The starting design is a nanobody set against a helix-turn-helix domain-containing protein from Microbacterium.

Target: MARTSVRQIIRSGTLTRHELTPGQSIVLLALADRADATGESFPSQETLALDLGMSRLGIRKCIDVLVDKHLVEIVEKGGPRRSTRYRITVPSYLRATL

Starting nanobody: EVQLVESGGGLVQPGGSLRLSCAASGRTFSIYKTGWFRQAPGKGRELVASILARTDYAYYPDSVEGRFTISRDNAKRMVYLQMNSLRAEDTAVYYCAATDKLGTAGKYDYWGQGTQVTVSS

Numbering runs sequentially along each chain, not by an antibody scheme. All structures and outcomes here are computed, and none is measured.

The nanobody gathers around a target helix carrying D64, D68 and K69. Target D68 takes a hydrogen bond and packing from binder Y32, a salt bridge from K33 and a backbone hydrogen bond from G103, while binder L102 rests on target D64. In CDR2, Y57 hydrogen-bonds to target H18 and the backbone of K69 and lies against both, and Y59 leans on the target loop residue H70. Framework D62 forms a salt bridge with target R95. Each step makes replacements in the nanobody and is compared with the parent, the best design so far.

Problem: What do Y32K in CDR1 and D56G in CDR2 do together?

Solution: The design ranks better and becomes the parent. K32 gives up the tyrosine's contacts with target D68, and position 56 has no lasting contact either way. Binder L102 gains packing on D68, while Y57 loses its bond to target K69's backbone. A more positive binder may suit the acidic D64 and D68, but neither replacement can be credited alone.

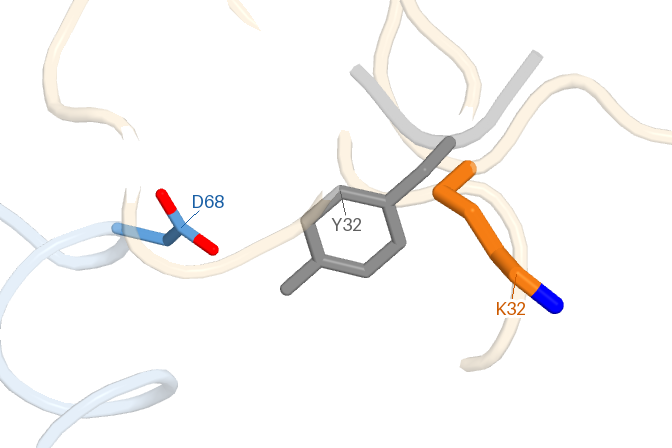
Y32K near target D68, with the old side chain gray, the new one orange and target residues blue. Each close-up shows one of several predicted models, with close polar atoms joined by dashes; a bond that most other predictions lack is treated as absent in the text.

Problem: How does the CDR2 pair S50L and Y59G fare?

Solution: It ranks worse. L50 packs against target K69, where serine only grazed H70, but G59 has no ring to lay on H70. The pose shifts: binder L47 meets H70, D62 trades its salt bridge with target R95 for a bond to S92's backbone, and T104 loses its backbone bond to D68. The new contacts apparently fail to compensate.

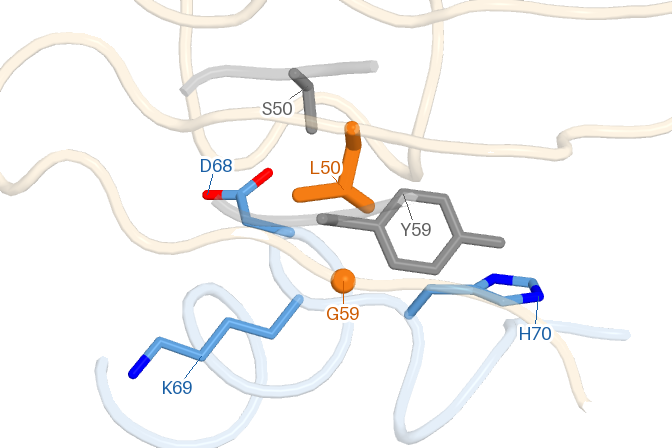
S50L and Y59G with target D68, K69 and H70.

Problem: Can arginine stand in for lysine in CDR1, as K33R?

Solution: The variant ranks lower. The salt bridge with target D68 survives, but lysine's packing against it is gone, and binder L102 moves from D68 to D64. Side-chain shape seems to matter here as well as charge.

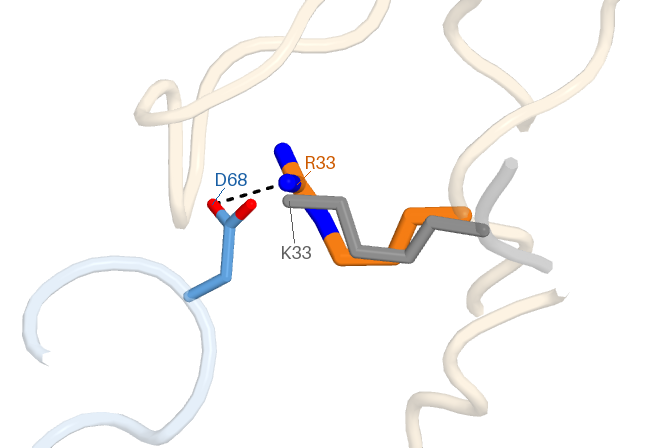
K33R beside target D68.

Problem: What follows from Y57R in CDR2?

Solution: It ranks far worse, with no reliable placement on the target. The tyrosine hydrogen-bonds to target H18 and lies against H18 and K69. Arginine probably cannot reproduce that ring's fit, and it brings positive charge near a lysine.

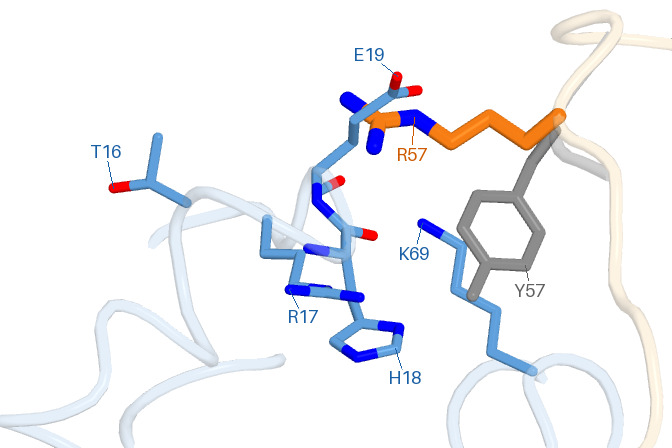
Y57R laid onto the parent's pose, with target R17, H18, E19 and K69.

Problem: What about Y59N in CDR2 with G103P in CDR3?

Solution: The pair ranks far lower, and the pose becomes uncertain. In the parent, Y59 covers target H70 and G103's backbone bonds to D68. Asparagine offers less surface, and proline has no backbone NH to donate, so either could be responsible.

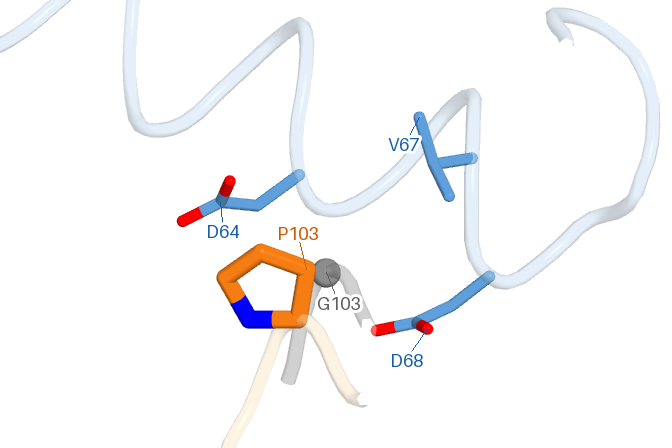
G103P laid onto the parent's pose, with target D64, V67 and D68.

Problem: How does Y57D compare with the parent?

Solution: It ranks worse. D57 exchanges the tyrosine's hold on target H18 and K69 for a salt bridge with R17 and packing on Y93. The binder shifts, so that its K33, S50 and R54 make new contacts with target D68, H70 and E19 respectively, while D62 lets go of S92 and R95. This arrangement seems a poor substitute for the one built around the ring.

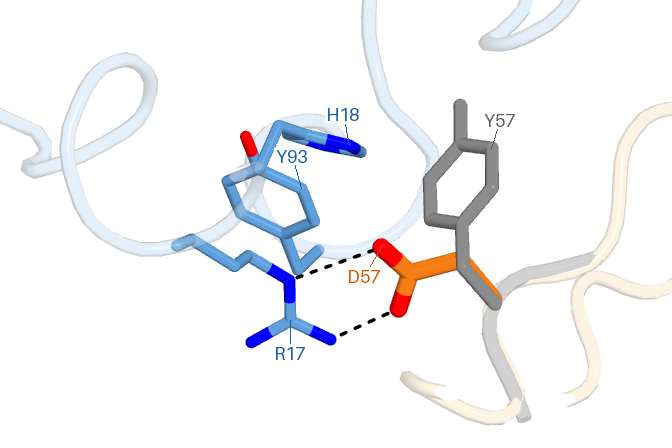
Y57D with target R17, H18 and Y93, the old binder laid onto the new pose.

Problem: Where do Y59M and G103K leave the design?

Solution: It ranks far lower and finds no dependable pose. Methionine replaces the ring on target H70, and lysine adds a long side chain where glycine's backbone meets D68. Crowding may outweigh any attraction to that aspartate, though the effects are not separated.

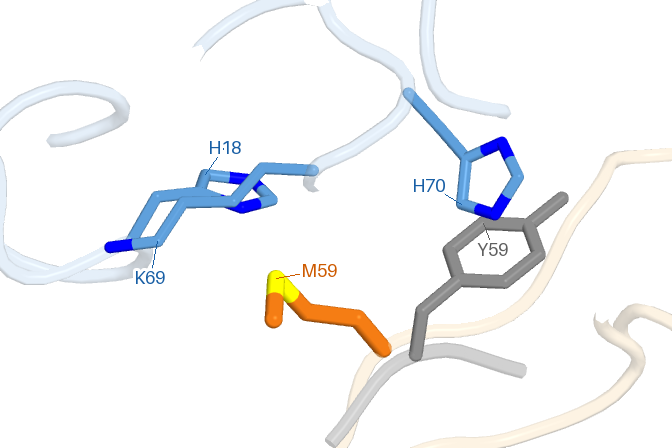
Y59M with target H18, K69 and H70.

Problem: What happens with L52G in CDR2?

Solution: The design ranks far worse, without a trustworthy pose. The leucine lies against target D68 and K69. Glycine removes that nonpolar surface and loosens the backbone, which suggests that the leucine helps seat CDR2 on the helix.

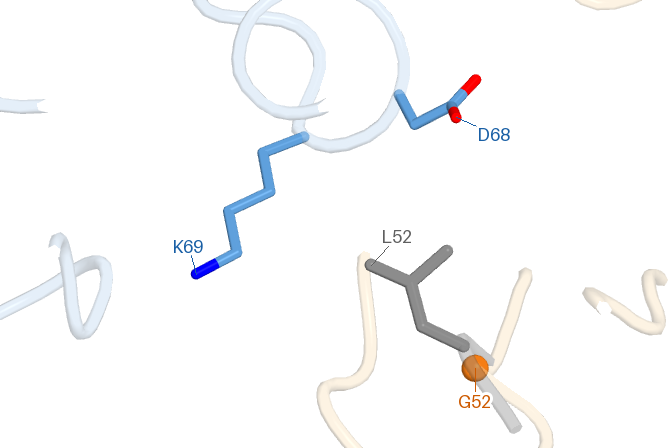
L52G laid onto the parent's pose, with target D68 and K69.

Problem: What does G106D in CDR3 bring?

Solution: It ranks higher and is carried forward. The glycine has no lasting target contact, whereas the aspartate brushes target H70, and binder L102 stops packing on D68. A carboxylate is a plausible partner for histidine, but so light a touch hardly explains the gain.

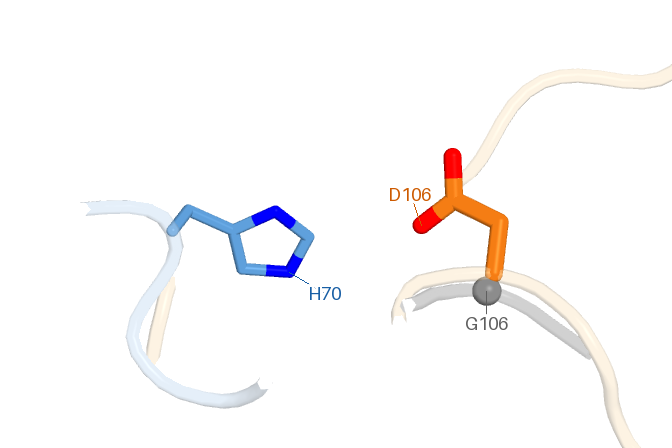
G106D near target H70.

Problem: How does T104V, also in CDR3, turn out?

Solution: This step ranks lower. Threonine's backbone hydrogen bond to target D68 gives way to a glancing contact, although binder L102 packs on D68 again. Valine has the same backbone and a similar shape, so the missing hydroxyl may affect how the loop sits.

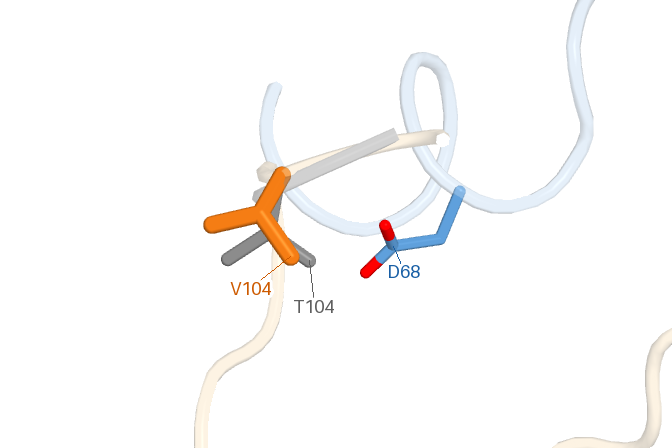
T104V beside target D68.

Problem: And T104Y at the same position?

Solution: It also ranks worse. Tyrosine only skims target V67, D68 and K77, the backbone bond to D68 is lost, and binder L102 returns to D68. A hydroxyl at the end of a large ring evidently does not do threonine's job.

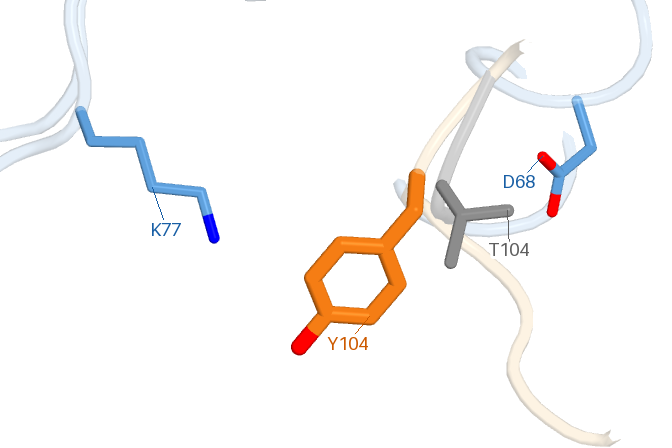
T104Y with target D68 and K77.

Problem: What does G103N do on its own?

Solution: It ranks far worse, and no pose is convincing. Glycine brings its backbone close enough to bond to target D68. A side chain probably crowds the helix or disfavors the loop's shape, which also fits the proline and lysine variants.

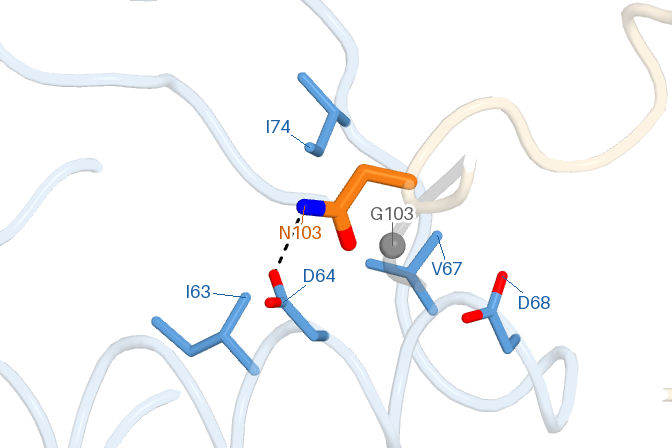
G103N with target D64, V67 and D68.

Problem: What comes of combining L52I with G103V?

Solution: The combination ranks far lower, with its placement unresolved. Isoleucine moves the branch point of the side chain resting on target K69, and valine adds bulk where the backbone meets D68. Losing the glycine could account for the result, so isoleucine cannot be judged separately.

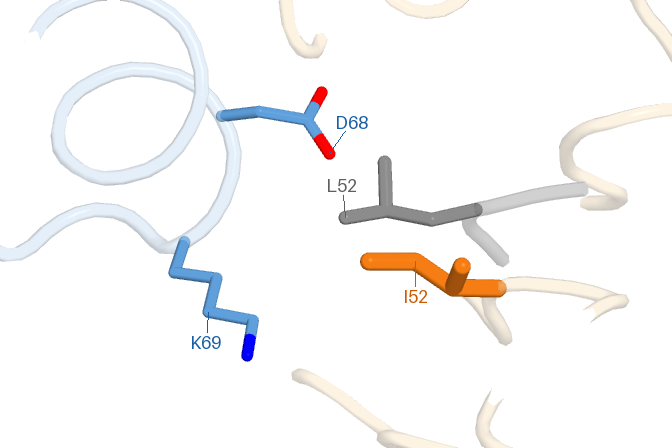
L52I with target D68 and K69.

Problem: What is the effect of Y57S?

Solution: The variant ranks far worse and has no reliable pose. Serine keeps a hydroxyl but lacks tyrosine's reach to target H18 and its broad face against H18 and K69. As with arginine and aspartate, the missing ring is the likely cause.

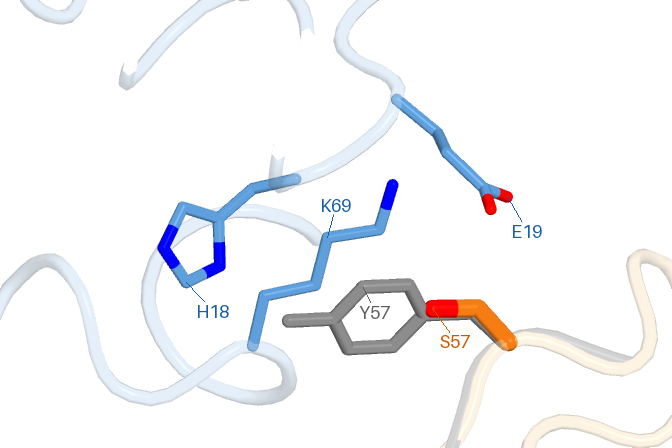
Y57S laid onto the parent's pose, with target H18, E19 and K69.

Problem: How does the design respond to T99N in CDR3?

Solution: It ranks better and becomes the parent. Neither side chain keeps contact with the target, yet binder G103 gains a backbone-to-backbone hydrogen bond with target D64, and binder D106 now hydrogen-bonds to H70. The asparagine presumably acts indirectly, by adjusting the loop.

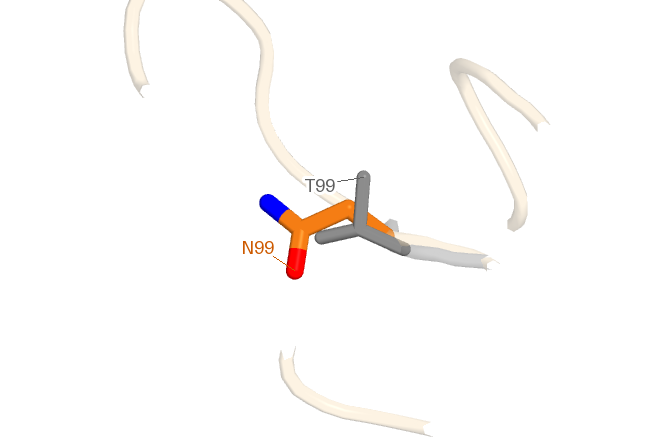
T99N, with no target residue close enough to be drawn.

Problem: What results from L52N together with D106S?

Solution: The pair ranks far lower, leaving the pose in doubt. A polar amide replaces the leucine on target K69, and a shorter, neutral serine replaces the aspartate bonded to H70. The first change echoes L52G in removing nonpolar surface, but either may contribute.

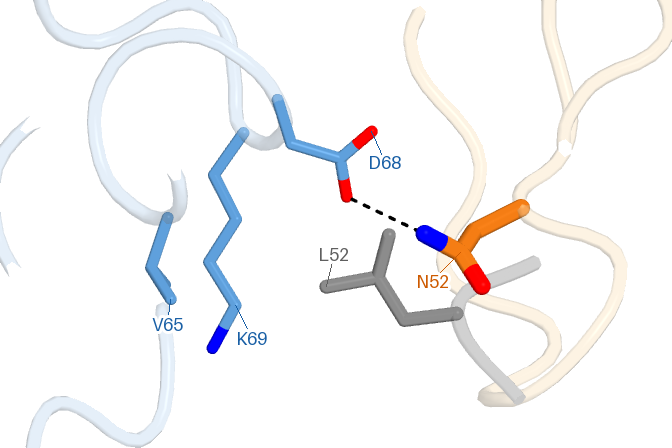
L52N with target V65, D68 and K69.

Problem: How do Y57N and Y59G fare together?

Solution: They rank far worse, and the binder cannot be placed with confidence. In this parent, Y57 bonds to target H18 and lies against H18, E19 and K69, while Y59 rests on H70. Removing both rings likely strips away much of CDR2's contact surface.

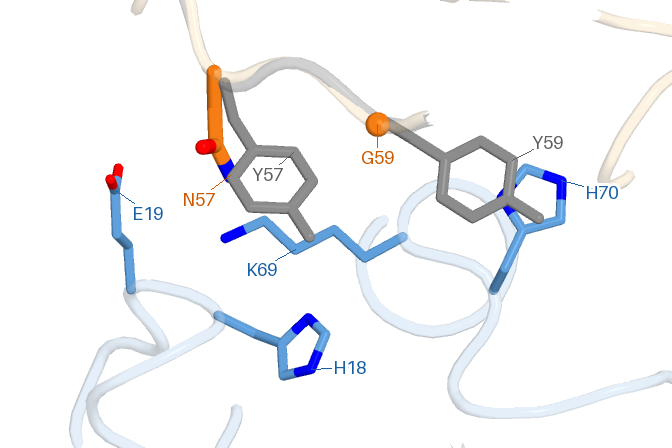
Y57N and Y59G laid onto the parent's pose, with target H18, E19, K69 and H70.

Problem: What does T104D change?

Solution: It ranks about the same, and the parent stays. The aspartate merely brushes target V67, D68 and K77. The backbone bonds from binder 104 and A105 to D68 disappear, as do G103's bond to D64 and D106's to H70, while L102 gains packing on D64. The contacts do not explain why these losses leave the ranking level.

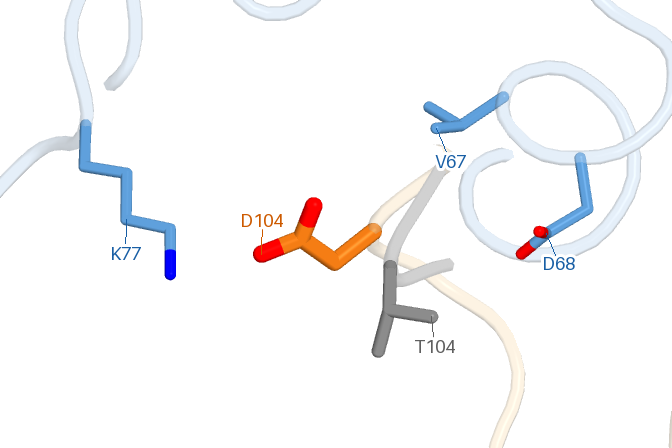
T104D with target V67, D68 and K77.

The best design overall carries Y32K, D56G, T99N and G106D. It ranks far better than the start, and its predicted interface is confident.

Final nanobody: EVQLVESGGGLVQPGGSLRLSCAASGRTFSIKKTGWFRQAPGKGRELVASILARTGYAYYPDSVEGRFTISRDNAKRMVYLQMNSLRAEDTAVYYCAANDKLGTADKYDYWGQGTQVTVSS

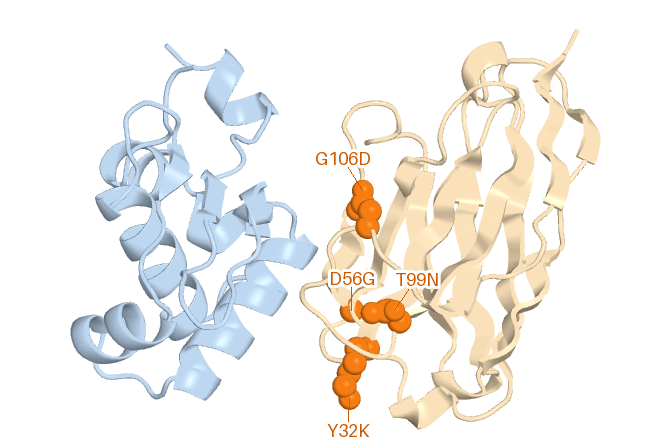
The final complex, with the target pale blue, the binder pale orange and the side chains that differ from the start as orange spheres.

The predictions favor a binder centered on target D68. Binder K33 supplies a salt bridge and packing there, with lysine preferred to arginine. L102 rests on D68, and the backbone of G103, T104 and A105 hydrogen-bonds to it, with G103 also reaching D64's backbone. Position 103 calls for glycine. At 104, threonine is favored over valine and tyrosine, while aspartate ranks level with it.

Alongside, the predictions favor leucine at binder 52 against target K69 and tyrosine at 57 across H18, E19 and K69. Target H70 is met by Y59's ring and by an aspartate at 106, apparently helped by asparagine at 99, and framework D62 bonds to target S92. The evidence for Y59, like that for K32 and G56, comes only from paired replacements. What to avoid is a side chain at 103, loss of the ring at 57, or loss of the leucine's bulk at 52, even when a change offers a new salt bridge in return.